A binder at this site on a putative endonuclease from Bacteroidota faces a mixed chemical problem: aromatic side chains on strands lie beside loops rich in polar and charged groups. Covering such a surface means displacing water while giving the buried polar groups new partners.

Target sequence: MYFAYILFSPERNKYYIGSCQDIEDRIRKHNTNHNGFTGKTGDWVLKWKEQHLDKASALKREKQIKNWKSRIMIEKLIRA

Starting antibody Fv: VH: QVQLVQSGAEVKKPGSSVKVSCKASGYTFNNYVINWVRQAPGQGLEWMGRVLALYDITDYAEKFKKRVTITADKSTSTAYMELSSLRSEDTAVYYCARRGGDELGLYYWGQGTLVTVSS VL: EIVLTQSPDFQSVTPKEKVTITCSANSAVSDVYWYQQKPDQSPKLWVHGDNKLASGVPSRFSGSGSGTDFTLTINSLEAEDAATYYCHHFWKGRRTFGGGTKVEIK

The two are predicted to dock like this:
Amino acid sequence: MYFAYILFSPERNKYYIGSCQDIEDRIRKHNTNHNGFTGKTGDWVLKWKEQHLDKASALKREKQIKNWKSRIMIEKLIRA
Amino acid sequence: QVQLVQSGAEVKKPGSSVKVSCKASGYTFNNYVINWVRQAPGQGLEWMGRVLALYDITDYAEKFKKRVTITADKSTSTAYMELSSLRSEDTAVYYCARRGGDELGLYYWGQGTLVTVSS
Amino acid sequence: EIVLTQSPDFQSVTPKEKVTITCSANSAVSDVYWYQQKPDQSPKLWVHGDNKLASGVPSRFSGSGSGTDFTLTINSLEAEDAATYYCHHFWKGRRTFGGGTKVEIK
């Protein structure tokens, strides 16, 4: 079971889009102190997820959402 | 230019409440966290809590969690910190503060509000 | 919970001498921020978490350290540097300050 997902950092007021197999573990890793994009705040909150049967489908959805390059579209998706 | 302007000094009796305001200008108020930090006379800085107006997200320091309420009024671009059940040790200067651009340091500070709690 | 312990609480230092202020965390943190505060003023952001100096901060200041131990250094103390300095850490929506180090001119 795979997921496409969107996280939000209240401190940065920014969204992060990803895909994974174990969403709870992945969120925990994003909130670990590390040097990557998500690593410095520890305050990433899950705002949206979508279940996918395989990795390719979840990755395609992740890329689709990233390619919007639109905060408005992301916010609309979250509210739907 | 970003400004945080706070309400004036207050004198309170023990057991009462105080509500300090922080009016923001020069940016989109909803999009940045407002932090509340206090400083007792001759003492250090102490973080109390924060609010992100966009989603009404709040976090409180454990020490203050039962007595502090932090709110935001989007229509007036104003954050509030209310501290209840006041004690003499709550005598302090109360600051609101906001991070700068993408860095996490608190670059913008209000002028501070002195709250004096005395019998 | 992260606790930041600053040392020393107070230093009286001859002009032009080196000042060293330490900030120790009770568990590893990625970085700390530094603030300068003068009497009756709001704190000023002084050094960023990547040790870049905030705008207008003189080059005699530097930040260093990693893990649990961080240092603010003034390599040649000037009169205007007399102030209290605080370290600060952000994690999971929470902010924590060290107890402060007051620096005075001897």

All structures and outcomes here are computed predictions, untested by experiment. Numbering runs sequentially along each chain and follows no antibody scheme. Each candidate is made from, and compared with, the template, meaning the best design so far.

## Candidate 1

Q: Heavy-chain Tyr55, in CDR-H2, rests against target Phe8 and Lys47 and hydrogen-bonds to Tyr15. Heavy-chain Leu104, in CDR-H3, contacts target Lys40 and Thr41. Do Tyr55Trp and Leu104Ser together weaken or strengthen the binder's grip?

A: They strengthen the predicted grip, and both enter the template. Trp55 keeps the tyrosine's contacts and also reaches target Ile78 and Arg79, while Ser104 hydrogen-bonds to target Glu11. Elsewhere, heavy-chain Val33 meets target Pro10, and heavy-chain Arg50 and Asp102 lose salt bridges to target Glu11 and Lys14, respectively. The broader ring and the new hydrogen bond may both contribute.

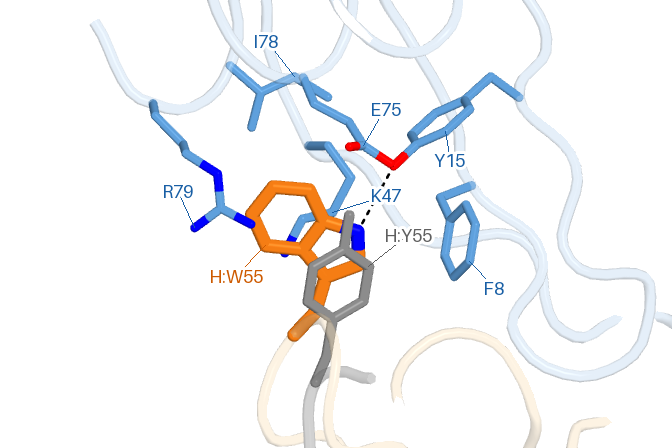
Heavy-chain Tyr55Trp, with the old side chain gray, the new one orange, and target residues including Phe8, Tyr15 and Ile78 blue. Only one of the repeated predictions is pictured each time, with dashes for its possible hydrogen bonds; a bond that most other predictions lack is treated as absent in the text.

## Candidate 2

Q: Heavy-chain Glu103, in CDR-H3, grazes target Glu11. Light-chain Lys92, in CDR-L3, hydrogen-bonds to the backbones of target Asn31 and Thr41 and touches Gly42. Rate Glu103Asp with Lys92Gly: helps, hurts, or neutral?

A: The pair helps predicted binding and is carried forward. Asp103 remains peripheral, Gly92 keeps only the backbone bond to target Thr41, and heavy-chain Ile57 gains contact with target Phe8. Glycine may let its loop settle more comfortably, but the contacts do not clearly explain the gain.

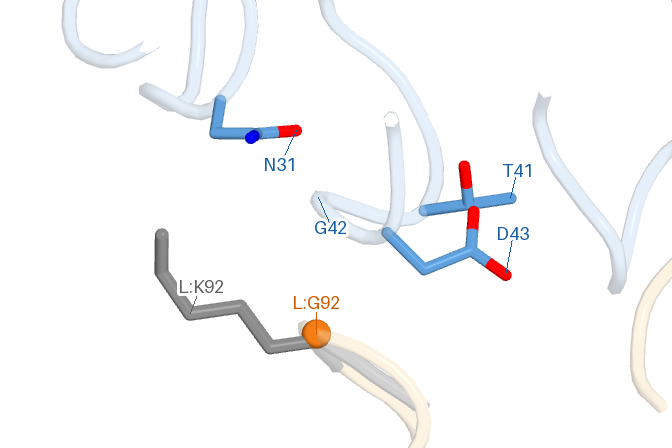
Light-chain Lys92Gly beside target Asn31, Thr41 and Gly42.

## Candidate 3

Q: Light-chain Trp91, in CDR-L3, spreads across target Thr32, Asn33, Lys40, Thr41 and Gly42. Does Trp91Leu represent an improvement in binding?

A: No, a predicted regression. Leucine only skims these target loops, probably because it lacks the broad, flat face needed to span them.

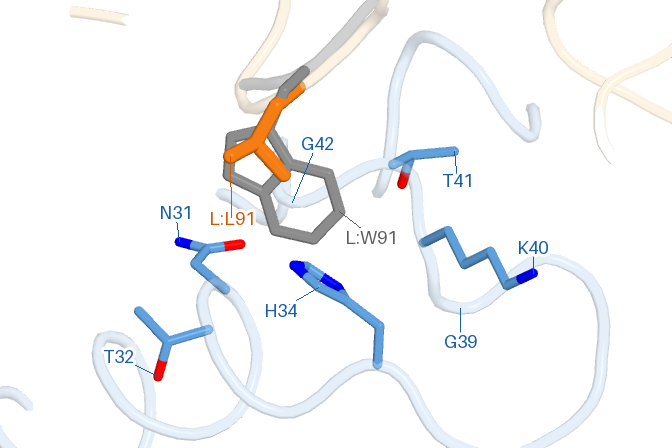
Light-chain Trp91Leu beside target Thr32, Lys40, Thr41 and Gly42.

## Candidate 4

Q: Heavy-chain Ile57, in CDR-H2, lies against target Phe8 and Pro10, while light-chain Trp91 spans the loops around target Asn33 and Thr41. Suppose Ile57Thr and Trp91Phe are introduced. What happens to binding?

A: It is predicted to weaken greatly. Thr57 makes only glancing contact, and Phe91 retains target Asn33, Thr41 and Gly42 but loses Thr32 and Lys40. Reduced packing at either position could be responsible.

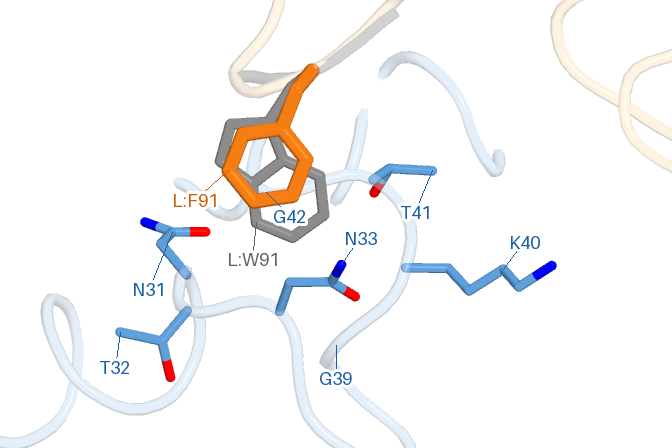
Light-chain Trp91Phe beside target Thr32, Asn33, Lys40 and Thr41.

## Candidate 5

Q: Heavy-chain Trp55 contacts target Phe8, Lys47, Glu75, Ile78 and Arg79 and hydrogen-bonds to Tyr15. Does Trp55Phe weaken or strengthen the grip?

A: It sharply weakens the modelled grip. Phenylalanine touches target Phe8, Tyr15 and Lys47, but offers no hydrogen bond and misses the helix bearing Ile78. Aromatic character alone appears insufficient: tryptophan's reach and its ring NH probably matter too.

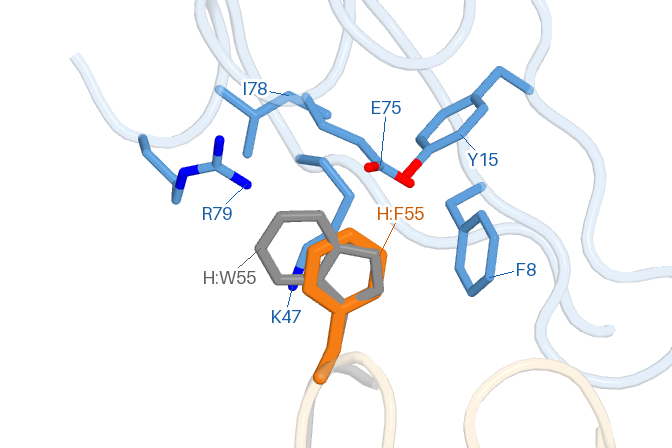
Heavy-chain Trp55Phe among target Phe8, Tyr15, Lys47 and Ile78.

## Candidate 6

Q: Heavy-chain Asn31, in CDR-H1, touches target Asn13 and hydrogen-bonds to it through its own backbone. Does Asn31Val help, hurt, or prove neutral?

A: It is neutral in the prediction, so the template stands. Valine loses the hydrogen bond but still rests against target Asn13, suggesting that this bond contributes little.

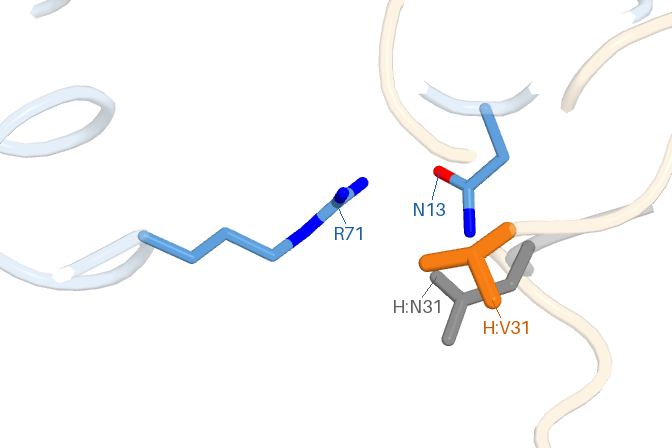
Heavy-chain Asn31Val with target Asn13 and Arg71.

## Candidate 7

Q: Heavy-chain Trp55 reaches from target Phe8 and Tyr15 to the helix, and light-chain Trp91 covers the loops around target Asn33 and Thr41. Is Trp55Phe with Trp91His an improvement?

A: No, a large predicted regression. Phe55 again loses the helix and the hydrogen bond, and heavy-chain Leu54 loses contact with target Phe8. His91 bonds to the backbone of target Asn31 but covers less of the loops. Since Trp55Phe is very costly alone, histidine's effect remains unclear.

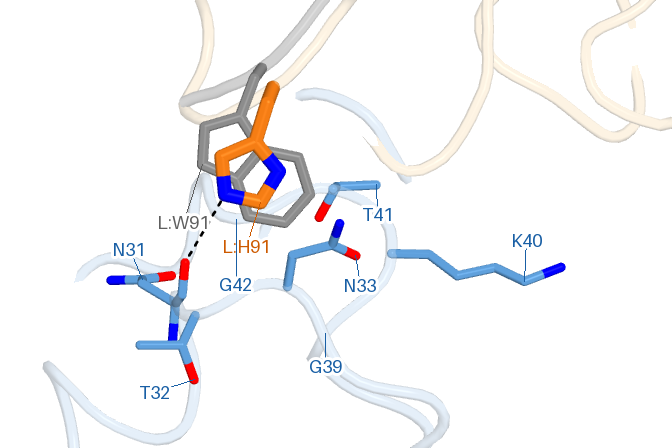
Light-chain Trp91His beside target Asn31, Asn33 and Gly42.

## Candidate 8

Q: In the template, heavy-chain Arg50 of CDR-H2 forms a salt bridge with target Asp43. What happens to binding if Arg50Asn is introduced?

A: Predicted binding falls steeply. Asparagine finds no lasting contact with the target. A long, positively charged side chain is probably needed to reach and offset this acidic patch.

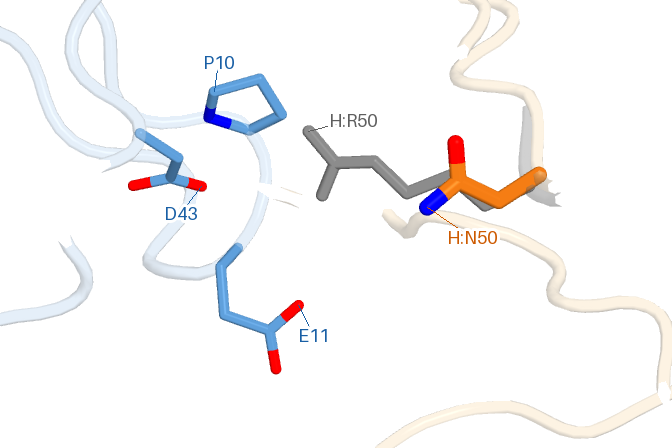
Heavy-chain Arg50Asn with target Pro10, Glu11 and Asp43.

## Candidate 9

Q: Light-chain Phe90, in CDR-L3, sits against target Glu11 and Thr41, while heavy-chain Trp55 bridges the target's strands and helix. Do Phe90Val and Trp55Phe weaken or strengthen the grip?

A: They greatly weaken the computed grip. Val90 only brushes target Glu11 and Lys40, Phe55 repeats its earlier losses, and heavy-chain Leu54 leaves target Phe8. Heavy-chain Arg99 gains a bond to the backbone of target Arg12, evidently too little to compensate. Trp55Phe alone could account for the result.

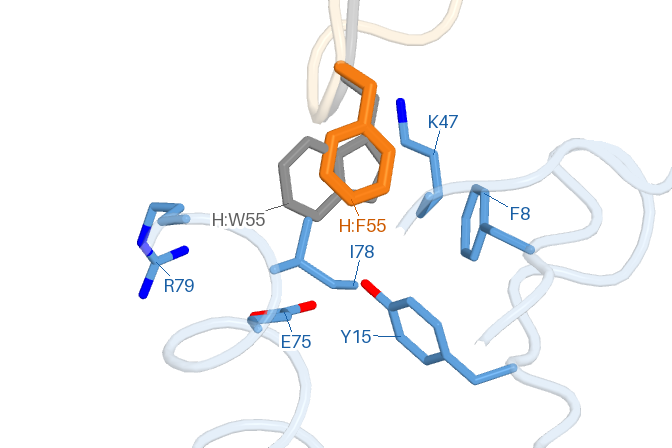
Heavy-chain Trp55Phe among target Phe8, Tyr15, Glu75 and Arg79.

## Candidate 10

Q: Light-chain Ser30, in CDR-L1, lightly touches target Asn33, and light-chain Phe90 contacts target Glu11 and Thr41. Rate Ser30Ala with Phe90Tyr: helps, hurts, or neutral?

A: The pair hurts predicted binding. Ala30 stays marginal, while Tyr90 keeps the ring contacts and adds a hydrogen bond to target Asp43. These contacts do not explain the loss, although burying a hydroxyl can cost more than its new bond repays.

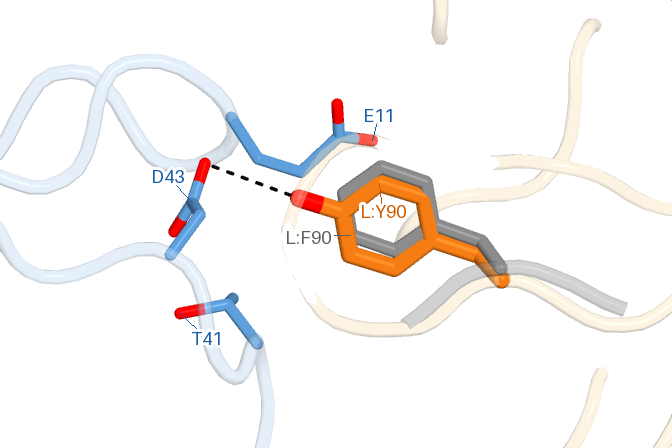
Light-chain Phe90Tyr beside target Glu11, Thr41 and Asp43.

## Candidate 11

Q: Heavy-chain Val33, in CDR-H1, meets target Pro10, and light-chain Phe90 lies on target Glu11 and Thr41. Does Val33Ile with Phe90Ser improve binding?

A: No, modelled binding declines. Ile33 preserves the proline contact, whereas Ser90 scarcely reaches target Glu11. The missing ring is the likelier cause, though neither mutation is tried alone.

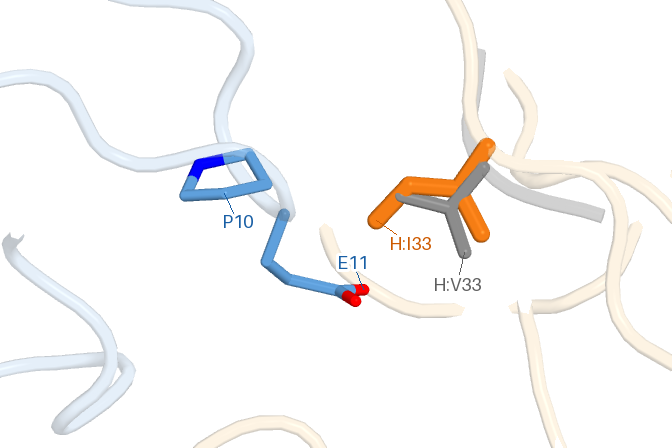
Heavy-chain Val33Ile beside target Pro10 and Glu11.

## Candidate 12

Q: Heavy-chain Leu54, in CDR-H2, leans on target Phe8. Light-chain Gly93, in CDR-L3, grazes target Thr41 and Asp43. Suppose Leu54Glu and Gly93Tyr are introduced. How does binding respond?

A: It is expected to become much weaker. Glu54 gives up the nonpolar contact and brings negative charge near target Glu75, while Tyr93 hardly engages target Asp43. Heavy-chain Arg99 gains a bond to the backbone of target Arg12. Repulsion and lost packing plausibly dominate, but replacing glycine may also strain the light-chain loop.

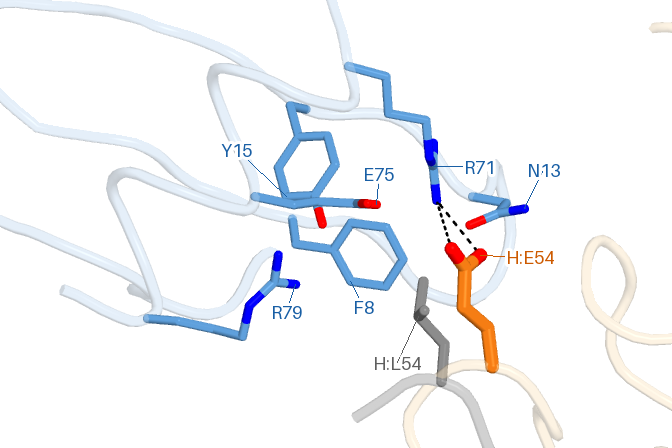
Heavy-chain Leu54Glu with target Phe8, Arg71, Glu75 and Arg79.

## Candidate 13

Q: Light-chain Gly92 shares a backbone hydrogen bond with target Thr41, and its neighbour Gly93 skims target Thr41 and Asp43. Do Gly92Arg and Gly93Asp weaken or strengthen the grip?

A: They severely weaken the predicted grip. No reliable bound arrangement emerges, so new contacts cannot be assigned. The loop may depend on the small size or backbone freedom of one or both glycines.

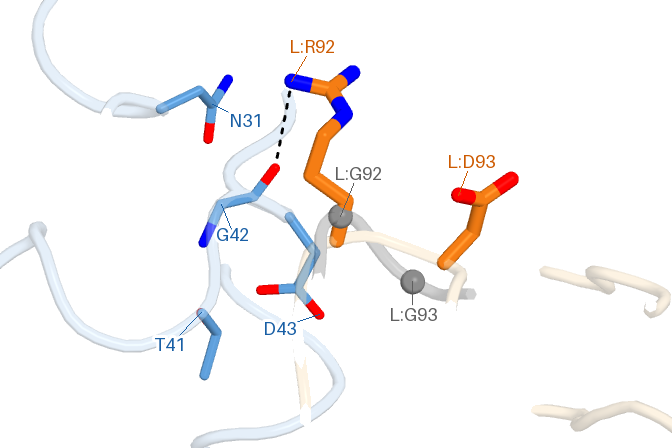
Light-chain Gly92Arg and Gly93Asp with target Asn31, Thr41, Gly42 and Asp43.

## Candidate 14

Q: Light-chain Ser30 makes only faint contact with target Asn33. Is Ser30Asn helpful, harmful, or neutral?

A: It is predicted to be neutral and is not kept. Asparagine merely brushes target Asn33 and Lys40, consistent with a position on the rim of the interface.

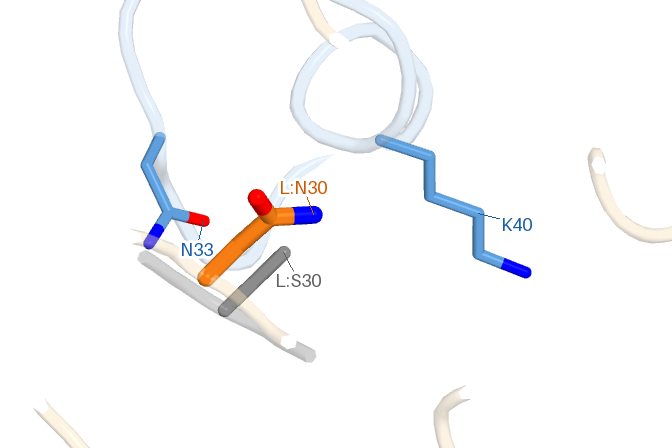
Light-chain Ser30Asn with target Asn33 and Lys40.

## Candidate 15

Q: Heavy-chain Arg99, in CDR-H3, hydrogen-bonds to the backbone of target Glu11, and light-chain Trp91 covers the loops around target Asn33 and Thr41. Does Arg99Asp with Trp91His represent an improvement?

A: No, a large computed regression. Asp99 places negative charge near target Glu11. His91 bonds to the backbone of target Asn31 but packs only against His34 and Thr41, and heavy-chain Ile57 loses target Phe8. Repulsion and reduced coverage may both contribute.

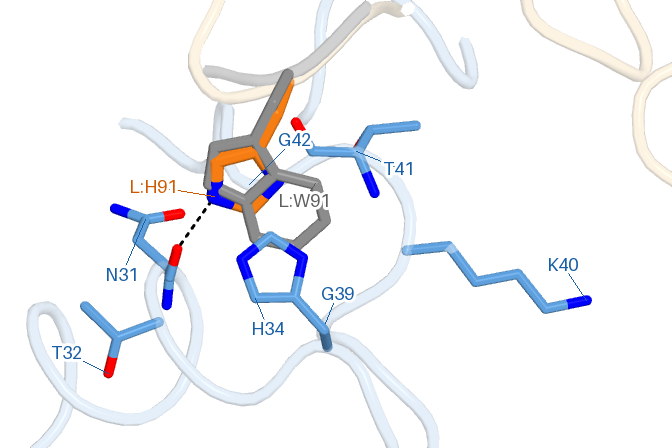
Light-chain Trp91His beside target Asn31, His34 and Thr41.

## Candidate 16

Q: Heavy-chain Leu52, in CDR-H2, presses against target Phe8 and Pro10. Suppose Leu52Ala is introduced. What happens to binding?

A: It is predicted to improve, and this candidate becomes the template. Alanine keeps only the proline contact, while heavy-chain Asn31 now bonds to target Asn13 through its side chain instead of its backbone. The contacts offer no clear explanation, but less bulk may let neighbouring side chains settle around target Phe8.

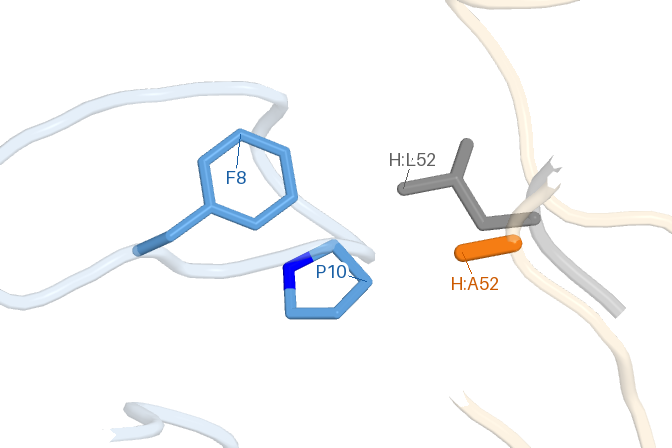
Heavy-chain Leu52Ala beside target Phe8 and Pro10.

## Candidate 17

Q: Heavy-chain Arg99 still bonds to the backbone of target Glu11. Does Arg99Leu weaken or strengthen the grip?

A: Neither: the predicted grip is essentially unchanged, and arginine stays. Leucine rests against target Glu11, light-chain Phe90 gains contact with target Asp43, and heavy-chain Asn31 regains its backbone bond to target Asn13. These gains may offset the lost bond, and positive charge seems dispensable here.

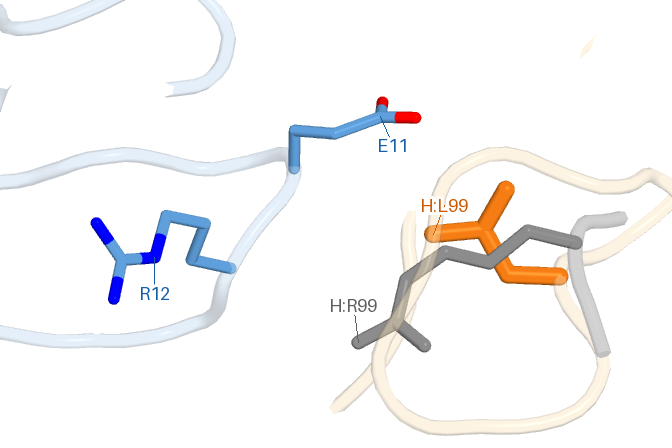
Heavy-chain Arg99Leu beside target Glu11 and Arg12.

## Candidate 18

Q: Heavy-chain Arg99 and light-chain Gly92 bond to the backbones of target Glu11 and Thr41, respectively. Rate Arg99Leu with Gly92Asn: helps, hurts, or neutral?

A: The pair hurts modelled binding. Leu99 and light-chain Phe90 make the same contacts as in the previous candidate, while Asn92 keeps the backbone bond and also touches target Gly42. Because Arg99Leu alone is neutral, Gly92Asn is the likely cause. The contacts show no obvious penalty, but the loop may favor a shape that glycine adopts more easily.

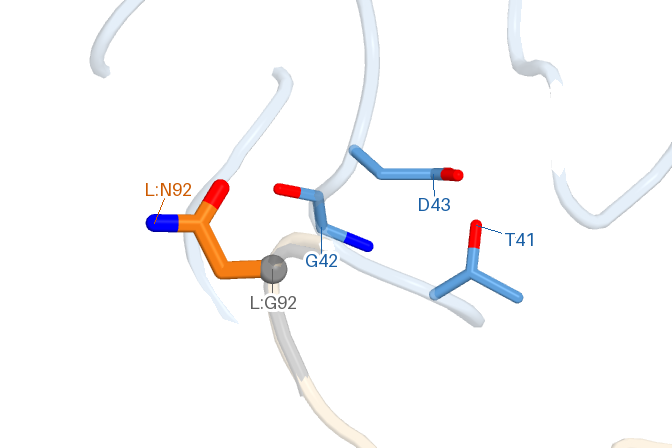
Light-chain Gly92Asn beside target Thr41, Gly42 and Asp43.

## What this target wants

The best design is candidate 16, with a confidently modelled interface and far better predicted binding than the start. It carries heavy-chain Leu52Ala, Tyr55Trp, Glu103Asp and Leu104Ser, plus light-chain Lys92Gly.

Final sequence: VH: QVQLVQSGAEVKKPGSSVKVSCKASGYTFNNYVINWVRQAPGQGLEWMGRVAALWDITDYAEKFKKRVTITADKSTSTAYMELSSLRSEDTAVYYCARRGGDDSGLYYWGQGTLVTVSS VL: EIVLTQSPDFQSVTPKEKVTITCSANSAVSDVYWYQQKPDQSPKLWVHGDNKLASGVPSRFSGSGSGTDFTLTINSLEAEDAATYYCHHFWGGRRTFGGGTKVEIK

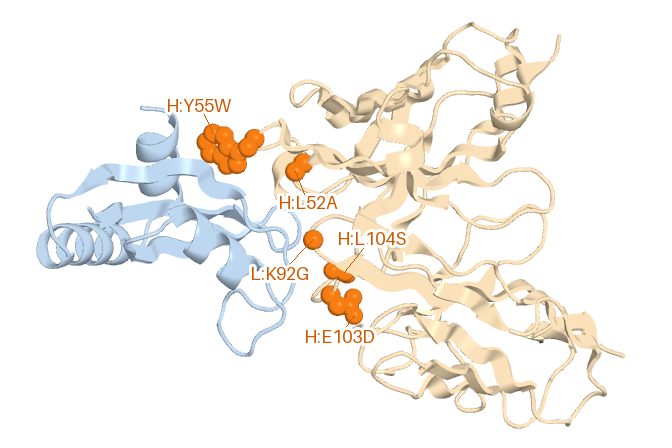
The whole final complex, with the target pale blue, the binder pale orange, and side chains that differ from the start as orange spheres.

The predictions favor two broad aromatic anchors. Heavy-chain Trp55 spans the target's strands and helix while bonding to Tyr15, and light-chain Trp91 covers the loops around target Asn33 and Thr41. Around target Phe8 and Pro10, they favor nonpolar heavy-chain residues: a small alanine at 52 and, on evidence from paired mutations only, Leu54 and Ile57.

At the acidic patch of target Glu11 and Asp43, they favor heavy-chain Arg50, which forms salt bridges to both in the final model. Light-chain Arg95 and heavy-chain Ser104 give Glu11 further partners, while heavy-chain position 99 accepts arginine or leucine. In the light chain, phenylalanine appears preferable at 90, as does glycine at 92 and possibly 93.

The predictions argue against shrinking either tryptophan or removing heavy-chain Arg50 and, less directly, against placing acidic side chains near target Glu11 or Glu75. They also caution against adding contacts for their own sake, since a smaller side chain sometimes serves this site better.